# Substitutions in a minibinder against a SpoIIAA-like protein

Target, a SpoIIAA-like protein from Oceanibaculum: MTGRDDDASDRAQARQANDNRSSEIIVSGSADNRVTLSVTGDLLFITVENEAGLSDVRACLQEALSRGMVRTNMLTLVDATRFHGIVEWEVLYDIVKLAPWGSAPPPESRVAYVARDGFFFQLVKIAASIFPRANHRLFTDRLEALDWLREAQLSA

Starting binder: MSEEEEREKLKKQKKNLERFLKRVERIIEELEENGDDDEDKAALIMHLKLKEEIIKFLKIIDEKLRQ

Backbone model:
Amino acid sequence: MTGRDDDASDRAQARQANDNRSSEIIVSGSADNRVTLSVTGDLLFITVENEAGLSDVRACLQEALSRGMVRTNMLTLVDATRFHGIVEWEVLYDIVKLAPWGSAPPPESRVAYVARDGFFFQLVKIAASIFPRANHRLFTDRLEALDWLREAQLSA
Amino acid sequence: MSEEEEREKLKKQKKNLERFLKRVERIIEELEENGDDDEDKAALIMHLKLKEEIIKFLKIIDEKLRQ
Repeated sequence: MTGRDDDASDRAQARQANDNRSSEIIVSGSADNRVTLSVTGDLLFITVENEAGLSDVRACLQEALSRGMVRTNMLTLVDATRFHGIVEWEVLYDIVKLAPWGSAPPPESRVAYVARDGFFFQLVKIAASIFPRANHRLFTDRLEALDWLREAQLSA
Repeated sequence: MSEEEEREKLKKQKKNLERFLKRVERIIEELEENGDDDEDKAALIMHLKLKEEIIKFLKIIDEKLRQ
């Protein structure tokens, strides 16, 4: 059994190390108008601050995909509590090609949005039409959103 | 943010959404002319629903701009 232990073990450890680094943070935009993307506990977190645009969300998703940080149908929390920018709807539609929310796998795919403004309800309804194979739900309380996402993990 | 800034952002939101509506309408037309399998029928239904939601949102925006 030549080379088995050293080569296989190194590749397994490298893959595990990269998976553990999936909690790393990706940032796009400016210091004030930024998107932050991270993966922790198999949940995808996207935070959109101030006037950050969907081009920055797209950039973060592209980078996360290239790093192997995300997979299809990830349970996702979108924190838009500080967002007050303008939605570039055509960019959101084009994100379908990249989005991890395009199918309905076990466990159930869920996207939770946390926002303070009821106007955001209309935004979420349009997003749900664009990504119809995921369950989309608006919350005002981040902890309730997390609980809802964790329900899907337990139901697996 | 001032009322004037809020109105200008709302106008920009309307413009972006109208541009998106035109794109969705072109996609619907394409599917009506060229689509005939089950995937194309599902895509058509989805885009018709999307168009409906966009129009609802535009009406809400227009109402706010009249205030």

All structures and binding effects described here are computed, and none is measured.

(1) The first candidate carries I60E, in binder helix 2, where the isoleucine packs against target Q122. Predicted affinity falls, and the starting design remains the incumbent. Glutamate keeps the packing and adds a hydrogen bond to Q122, but binder K64 loses target F119. The new bond may not repay the cost of partly burying a charge.

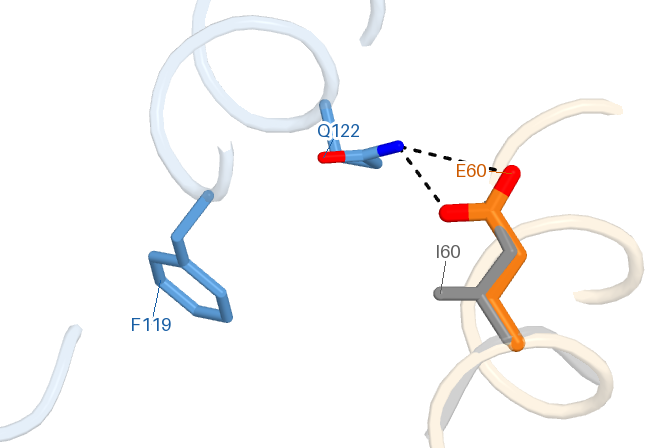
I60E beside target F119 and Q122, with the old side chain gray, the new one orange and target residues blue. Here and below, any dashes link polar atoms that lie close in one sampled model; the text follows the consensus of the predictions, so the two can differ.

(2) K9Y, Q13M and N16R change helix 1. K9 forms a salt bridge with target E51 and hydrogen-bonds to H84, Q13 touches I86 and bonds to the V87 backbone, and N16 grazes I86 through W89. The calculation favors this candidate, which becomes the incumbent. Y9 lies along the target's H84–I86 loop and bonds to the G85 backbone, M13 reaches F119 and L123, and R16 packs on I86 and E88 while pairing with E90. Better coverage of nonpolar surface may help, though no single substitution can be credited.

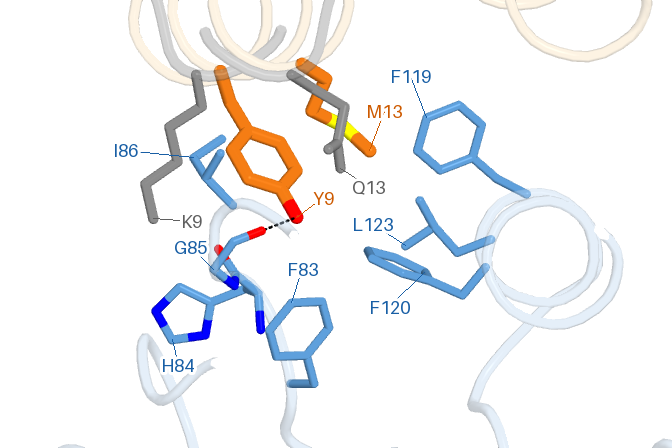
K9Y and Q13M with target F83 through I86, F119, F120 and L123.

(3) E53Q removes the charge from a helix 2 residue resting on target I126. It is predicted to weaken binding greatly and is dropped. No reliable pose emerges, so contacts cannot explain the loss, although the acid may complement nearby target K125.

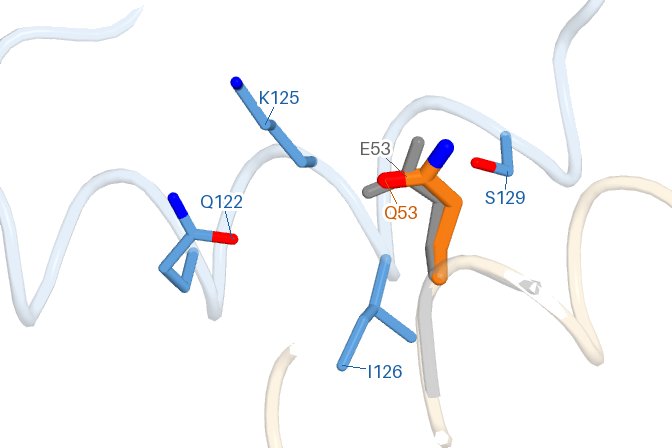
E53Q laid onto the incumbent's pose, near target Q122, K125, I126 and S129.

(4) L17T replaces a helix 1 leucine touching target W89 and I126. Predicted affinity rises, and the substitution is carried forward. Threonine still packs against W89 and now hydrogen-bonds to it, which plausibly suits a large ring with a polar NH. Binder M13 also moves from target F119 to I86 and V87, and the backbone of binder E53 bonds to Q122.

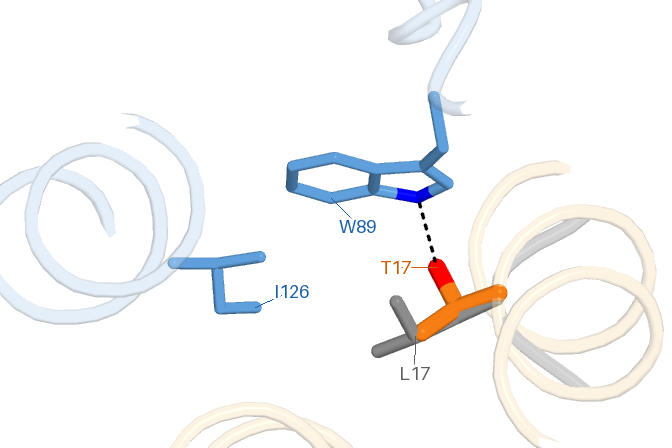
L17T with target W89 and I126.

(5) E53Q is tried on the new incumbent, where the glutamate hydrogen-bonds to target Q122 and packs on I126. The calculation disfavors it, and E53 stays. Glutamine preserves these contacts and also touches K125, which points to the missing charge as the likely cause.

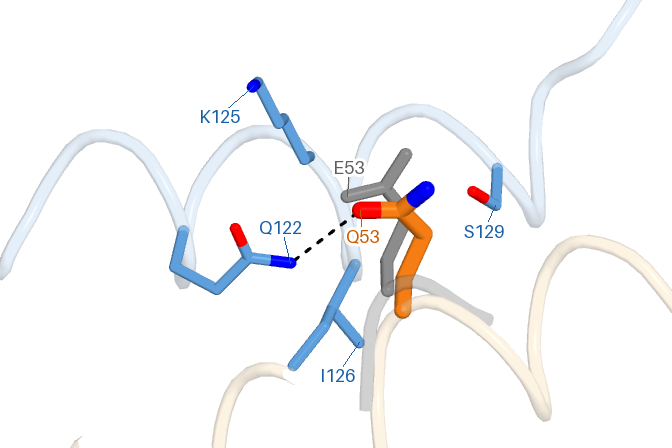
E53Q with target Q122, K125, I126 and S129.

(6) K56I alters a helix 2 lysine lying against target Q122. Predicted affinity is essentially unchanged, so the incumbent stands. Isoleucine makes the same contact, suggesting that the lysine's hydrocarbon stem matters more here than its charge.

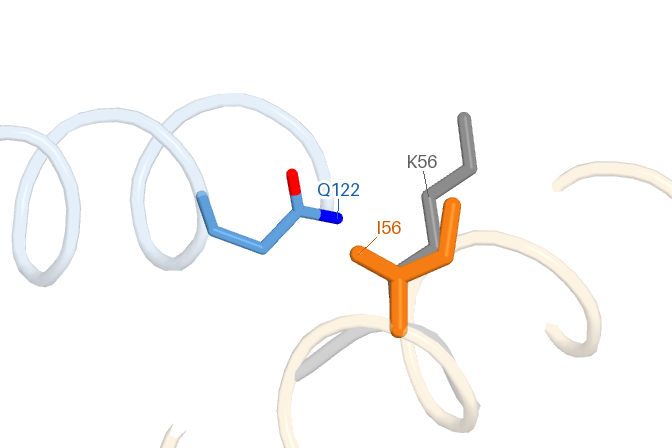
K56I beside target Q122.

(7) R16V and T17V are combined in helix 1. R16 touches target I86 and E88 and pairs with E90, while T17 packs against and hydrogen-bonds to W89. Predicted affinity falls sharply, and both are discarded. V16 retains only I86, and V17 touches W89 without the bond. Losing these polar interactions probably hurts, but the two effects cannot be separated.

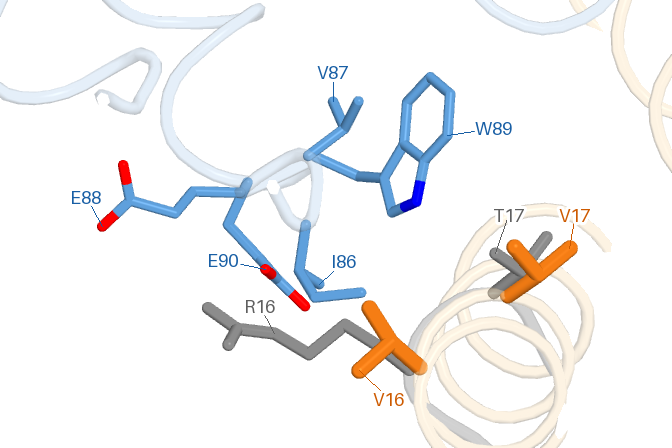
R16V and T17V with target I86 through E90.

(8) R23F, in helix 1, and K64R, in helix 2, replace residues resting on target Y93 and F119, respectively. The calculation shows no clear preference, and neither is kept. Each new side chain meets the same ring as before, so these positions seem to accept different ways of covering an aromatic surface.

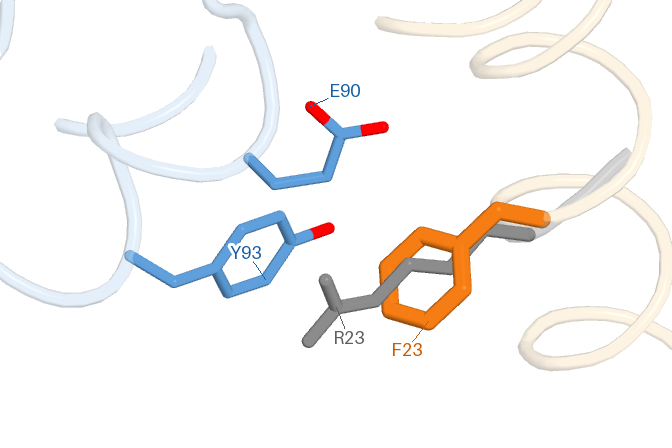
R23F near target E90 and Y93.

(9) F20Y and F57I change a phenylalanine in each helix. F20 contacts target W89 and Y93, and F57 sits among W89, F119, Q122, L123 and I126. The pair is strongly disfavored by the calculation and is set aside. With no dependable pose, any reason is tentative: isoleucine may underfill the hydrophobic site, or the added hydroxyl may fit poorly.

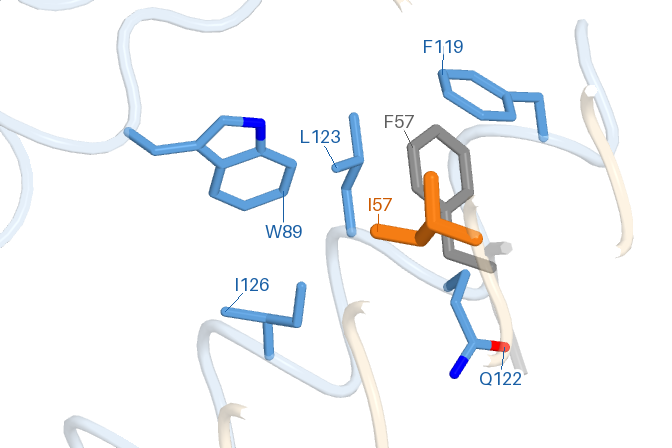
F57I with target W89, F119, Q122, L123 and I126.

(10) M13L accompanies F20Y in helix 1, where M13 touches target I86 and V87, and F20 touches W89 and Y93. This candidate is predicted to weaken binding substantially, leaving the incumbent in place. L13 trades I86 for F119, and Y20 loses Y93. Either disturbance could be responsible.

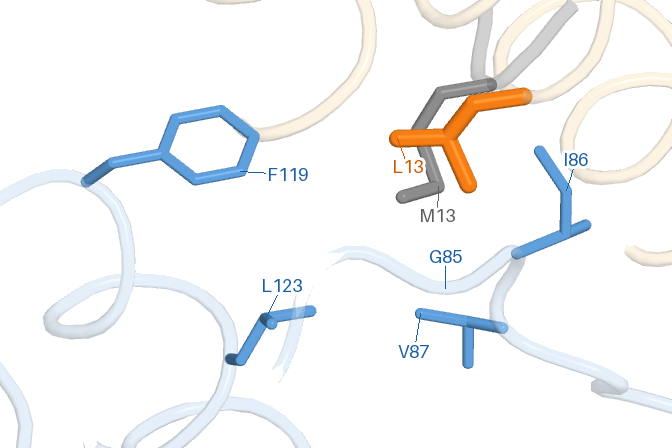
M13L with target G85, I86, V87, F119 and L123.

(11) Y9W and I27S, in helix 1, join E53K in helix 2. Y9 covers target H84–I86 and F119, I27 only brushes Y93, and E53 engages Q122 and I126. Predicted affinity falls, and none is retained. W9 gains F120 but loses I86, S27 makes no lasting contact, and K53 shifts to K125 and S129. Placing a lysine beside target K125 may be costly, consistent with E53Q, though its effect is not isolated.

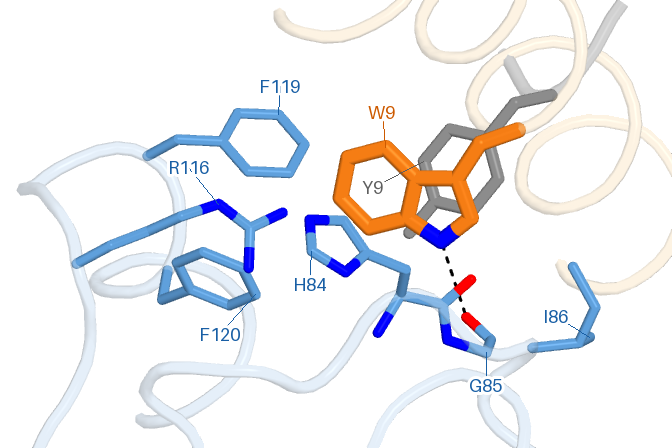
Y9W with target H84, G85, I86, R116, F119 and F120.

(12) F20P puts proline into helix 1 in place of the ring touching target W89 and Y93. The calculation heavily disfavors it, and F20 stays. Proline contacts only W89, the binder shifts, and binder Y9 and K12 lose the target's I86. Both the missing ring and proline's tendency to disrupt helices probably contribute.

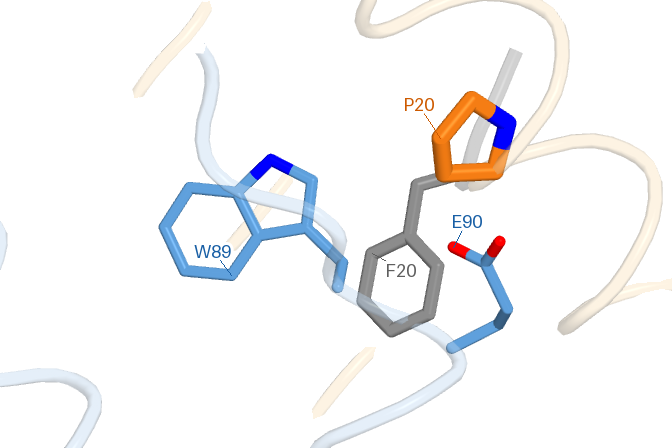
F20P near target W89 and E90, with the old binder laid onto the new pose.

(13) R26G changes a helix 1 residue with no persistent target contact. Predicted affinity holds about level, and the incumbent is kept. Glycine makes no contact either, as expected for a position outside the interface.

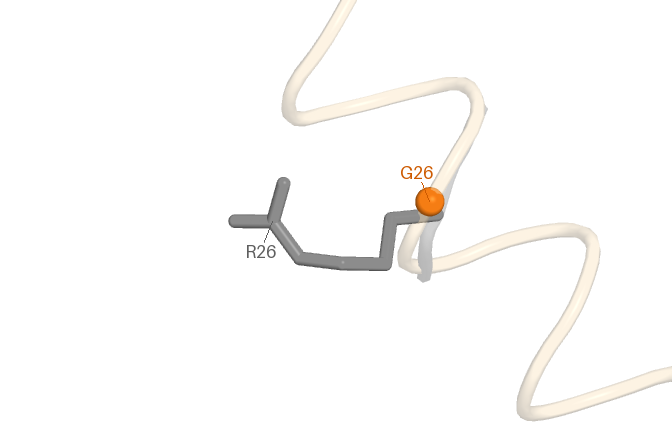
R26G, with no target residue close enough to be drawn.

(14) F20Y is now made alone, at the helix 1 position against target W89 and Y93. Predicted affinity falls steeply, so it is not adopted. Tyrosine keeps both partners, and the contacts offer little explanation, but its hydroxyl may be crowded or poorly solvated in this largely nonpolar site. F20Y could therefore account for the losses in candidates 9 and 10, leaving F57I and M13L unresolved.

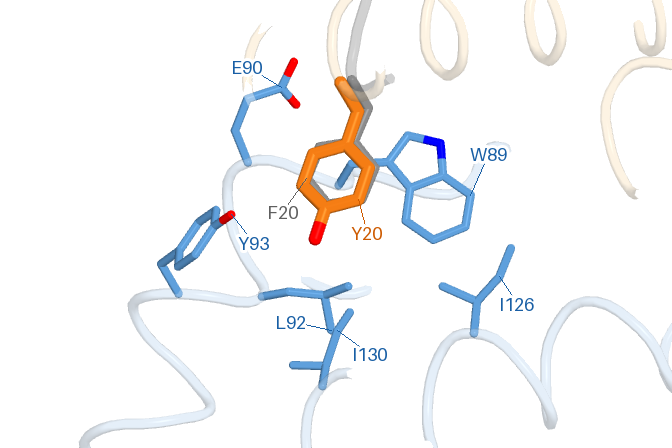
F20Y with target W89, E90, L92, Y93, I126 and I130.

(15) L50E and F57N make helix 2 more polar. L50 lies on target I126 and S129, and F57 occupies the site lined by W89, F119, Q122, L123 and I126. Together they are predicted to weaken binding severely and go no further. The complex has no trustworthy pose, plausibly because neither replacement suits the hydrophobic surface around I126.

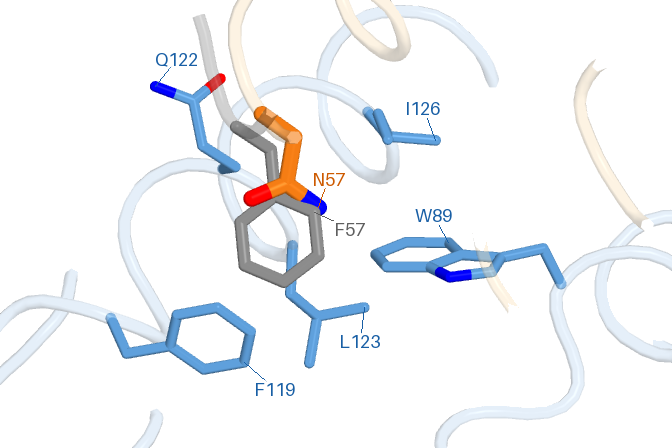
F57N with target W89, F119, Q122, L123 and I126.

(16) F57Y adds a hydroxyl to the helix 2 ring held between target W89 and the F119–I126 stretch. The calculation disfavors the substitution, and the incumbent remains. Tyrosine retains the same partners, but binder K12 loses target I86, and binder M46 loses I130 and P132. The site seems to prefer a wholly nonpolar ring.

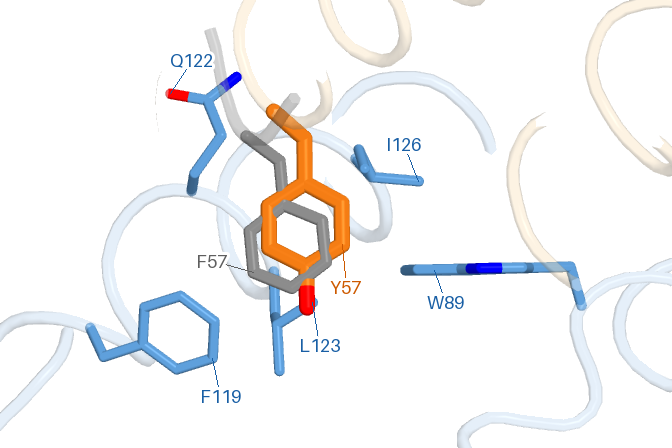
F57Y with target W89, F119, Q122, L123 and I126.

(17) K56G, I60V and K64Q shorten side chains along helix 2. K56 and I60 contact target Q122, and K64 contacts F119. Predicted affinity falls, and the set is discarded. G56 scarcely reaches Q122, V60 turns to F119, and Q64 stays on F119. Thinner packing around Q122, or glycine's weak helix propensity, may outweigh a new salt bridge between binder E53 and target K125.

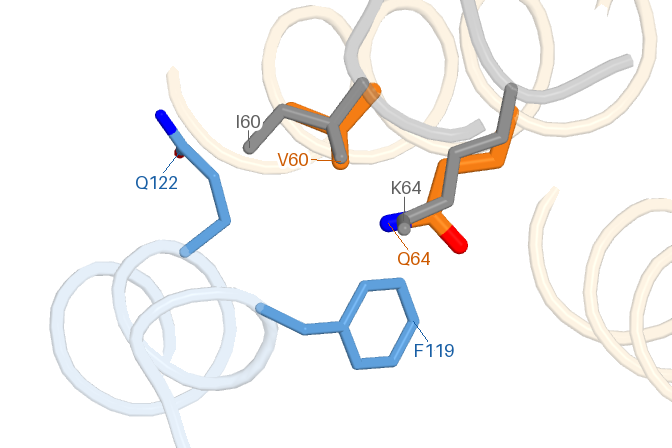
I60V and K64Q with target F119 and Q122.

(18) E29K and E32I replace helix 1 glutamates that have no sustained contact with the target. The pair is predicted to strengthen binding and becomes the incumbent. Neither new residue makes a steady contact, and binder R16 even loses its salt bridge to target E90, so the contacts do not explain the gain. An effect of overall charge or helix stability is possible.

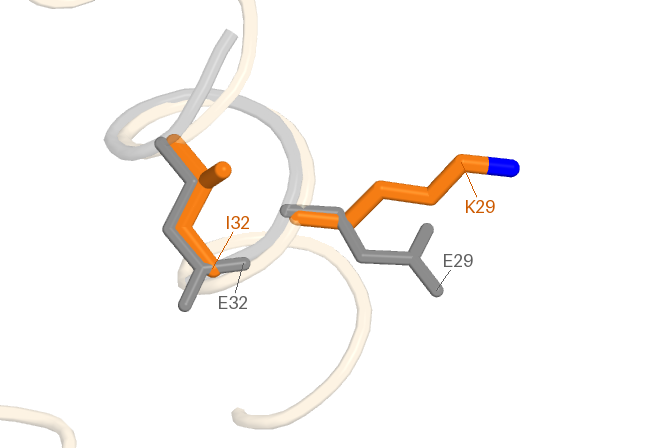
E29K and E32I, with no target residue close enough to be drawn.

The best design is candidate 18, which carries K9Y, Q13M, N16R, L17T, E29K and E32I. Its interface is modelled with confidence, and its predicted affinity is far above that of the starting binder.

Final binder: MSEEEEREYLKKMKKRTERFLKRVERIIKELIENGDDDEDKAALIMHLKLKEEIIKFLKIIDEKLRQ

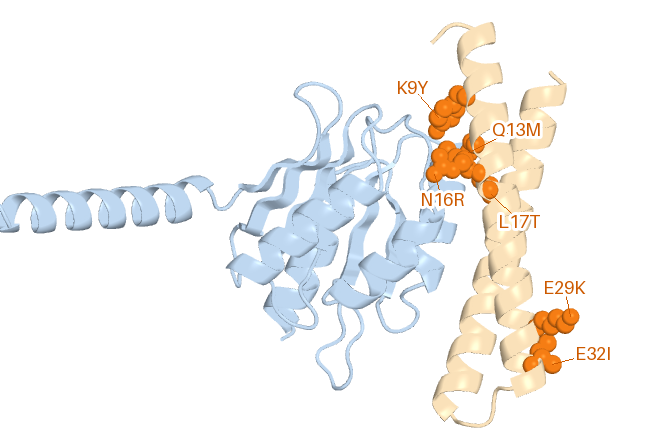
The final complex, with the target pale blue, the binder pale orange and side chains that differ from the start as orange spheres.

For this target, the predictions favor a hydrophobic center built on binder F20, against target W89 and Y93, and binder F57, between W89 and the F119–I126 stretch, with L50 also covering I126. Along the target's H84–E88 loop, they favor binder Y9, M13 and R16 as a group, combining broad packing with a backbone hydrogen bond. Binder position 17 does well with a small hydroxyl side chain that bonds to target W89, position 53 with an acid near Q122 and K125, and position 60 with isoleucine rather than glutamate. Binder positions 23, 26, 56 and 64 appear more tolerant. The predictions argue against tyrosine at 20 or 57, proline at 20, removing the charge at 53, changing 16 and 17 both to valine, and making 50 and 57 both polar.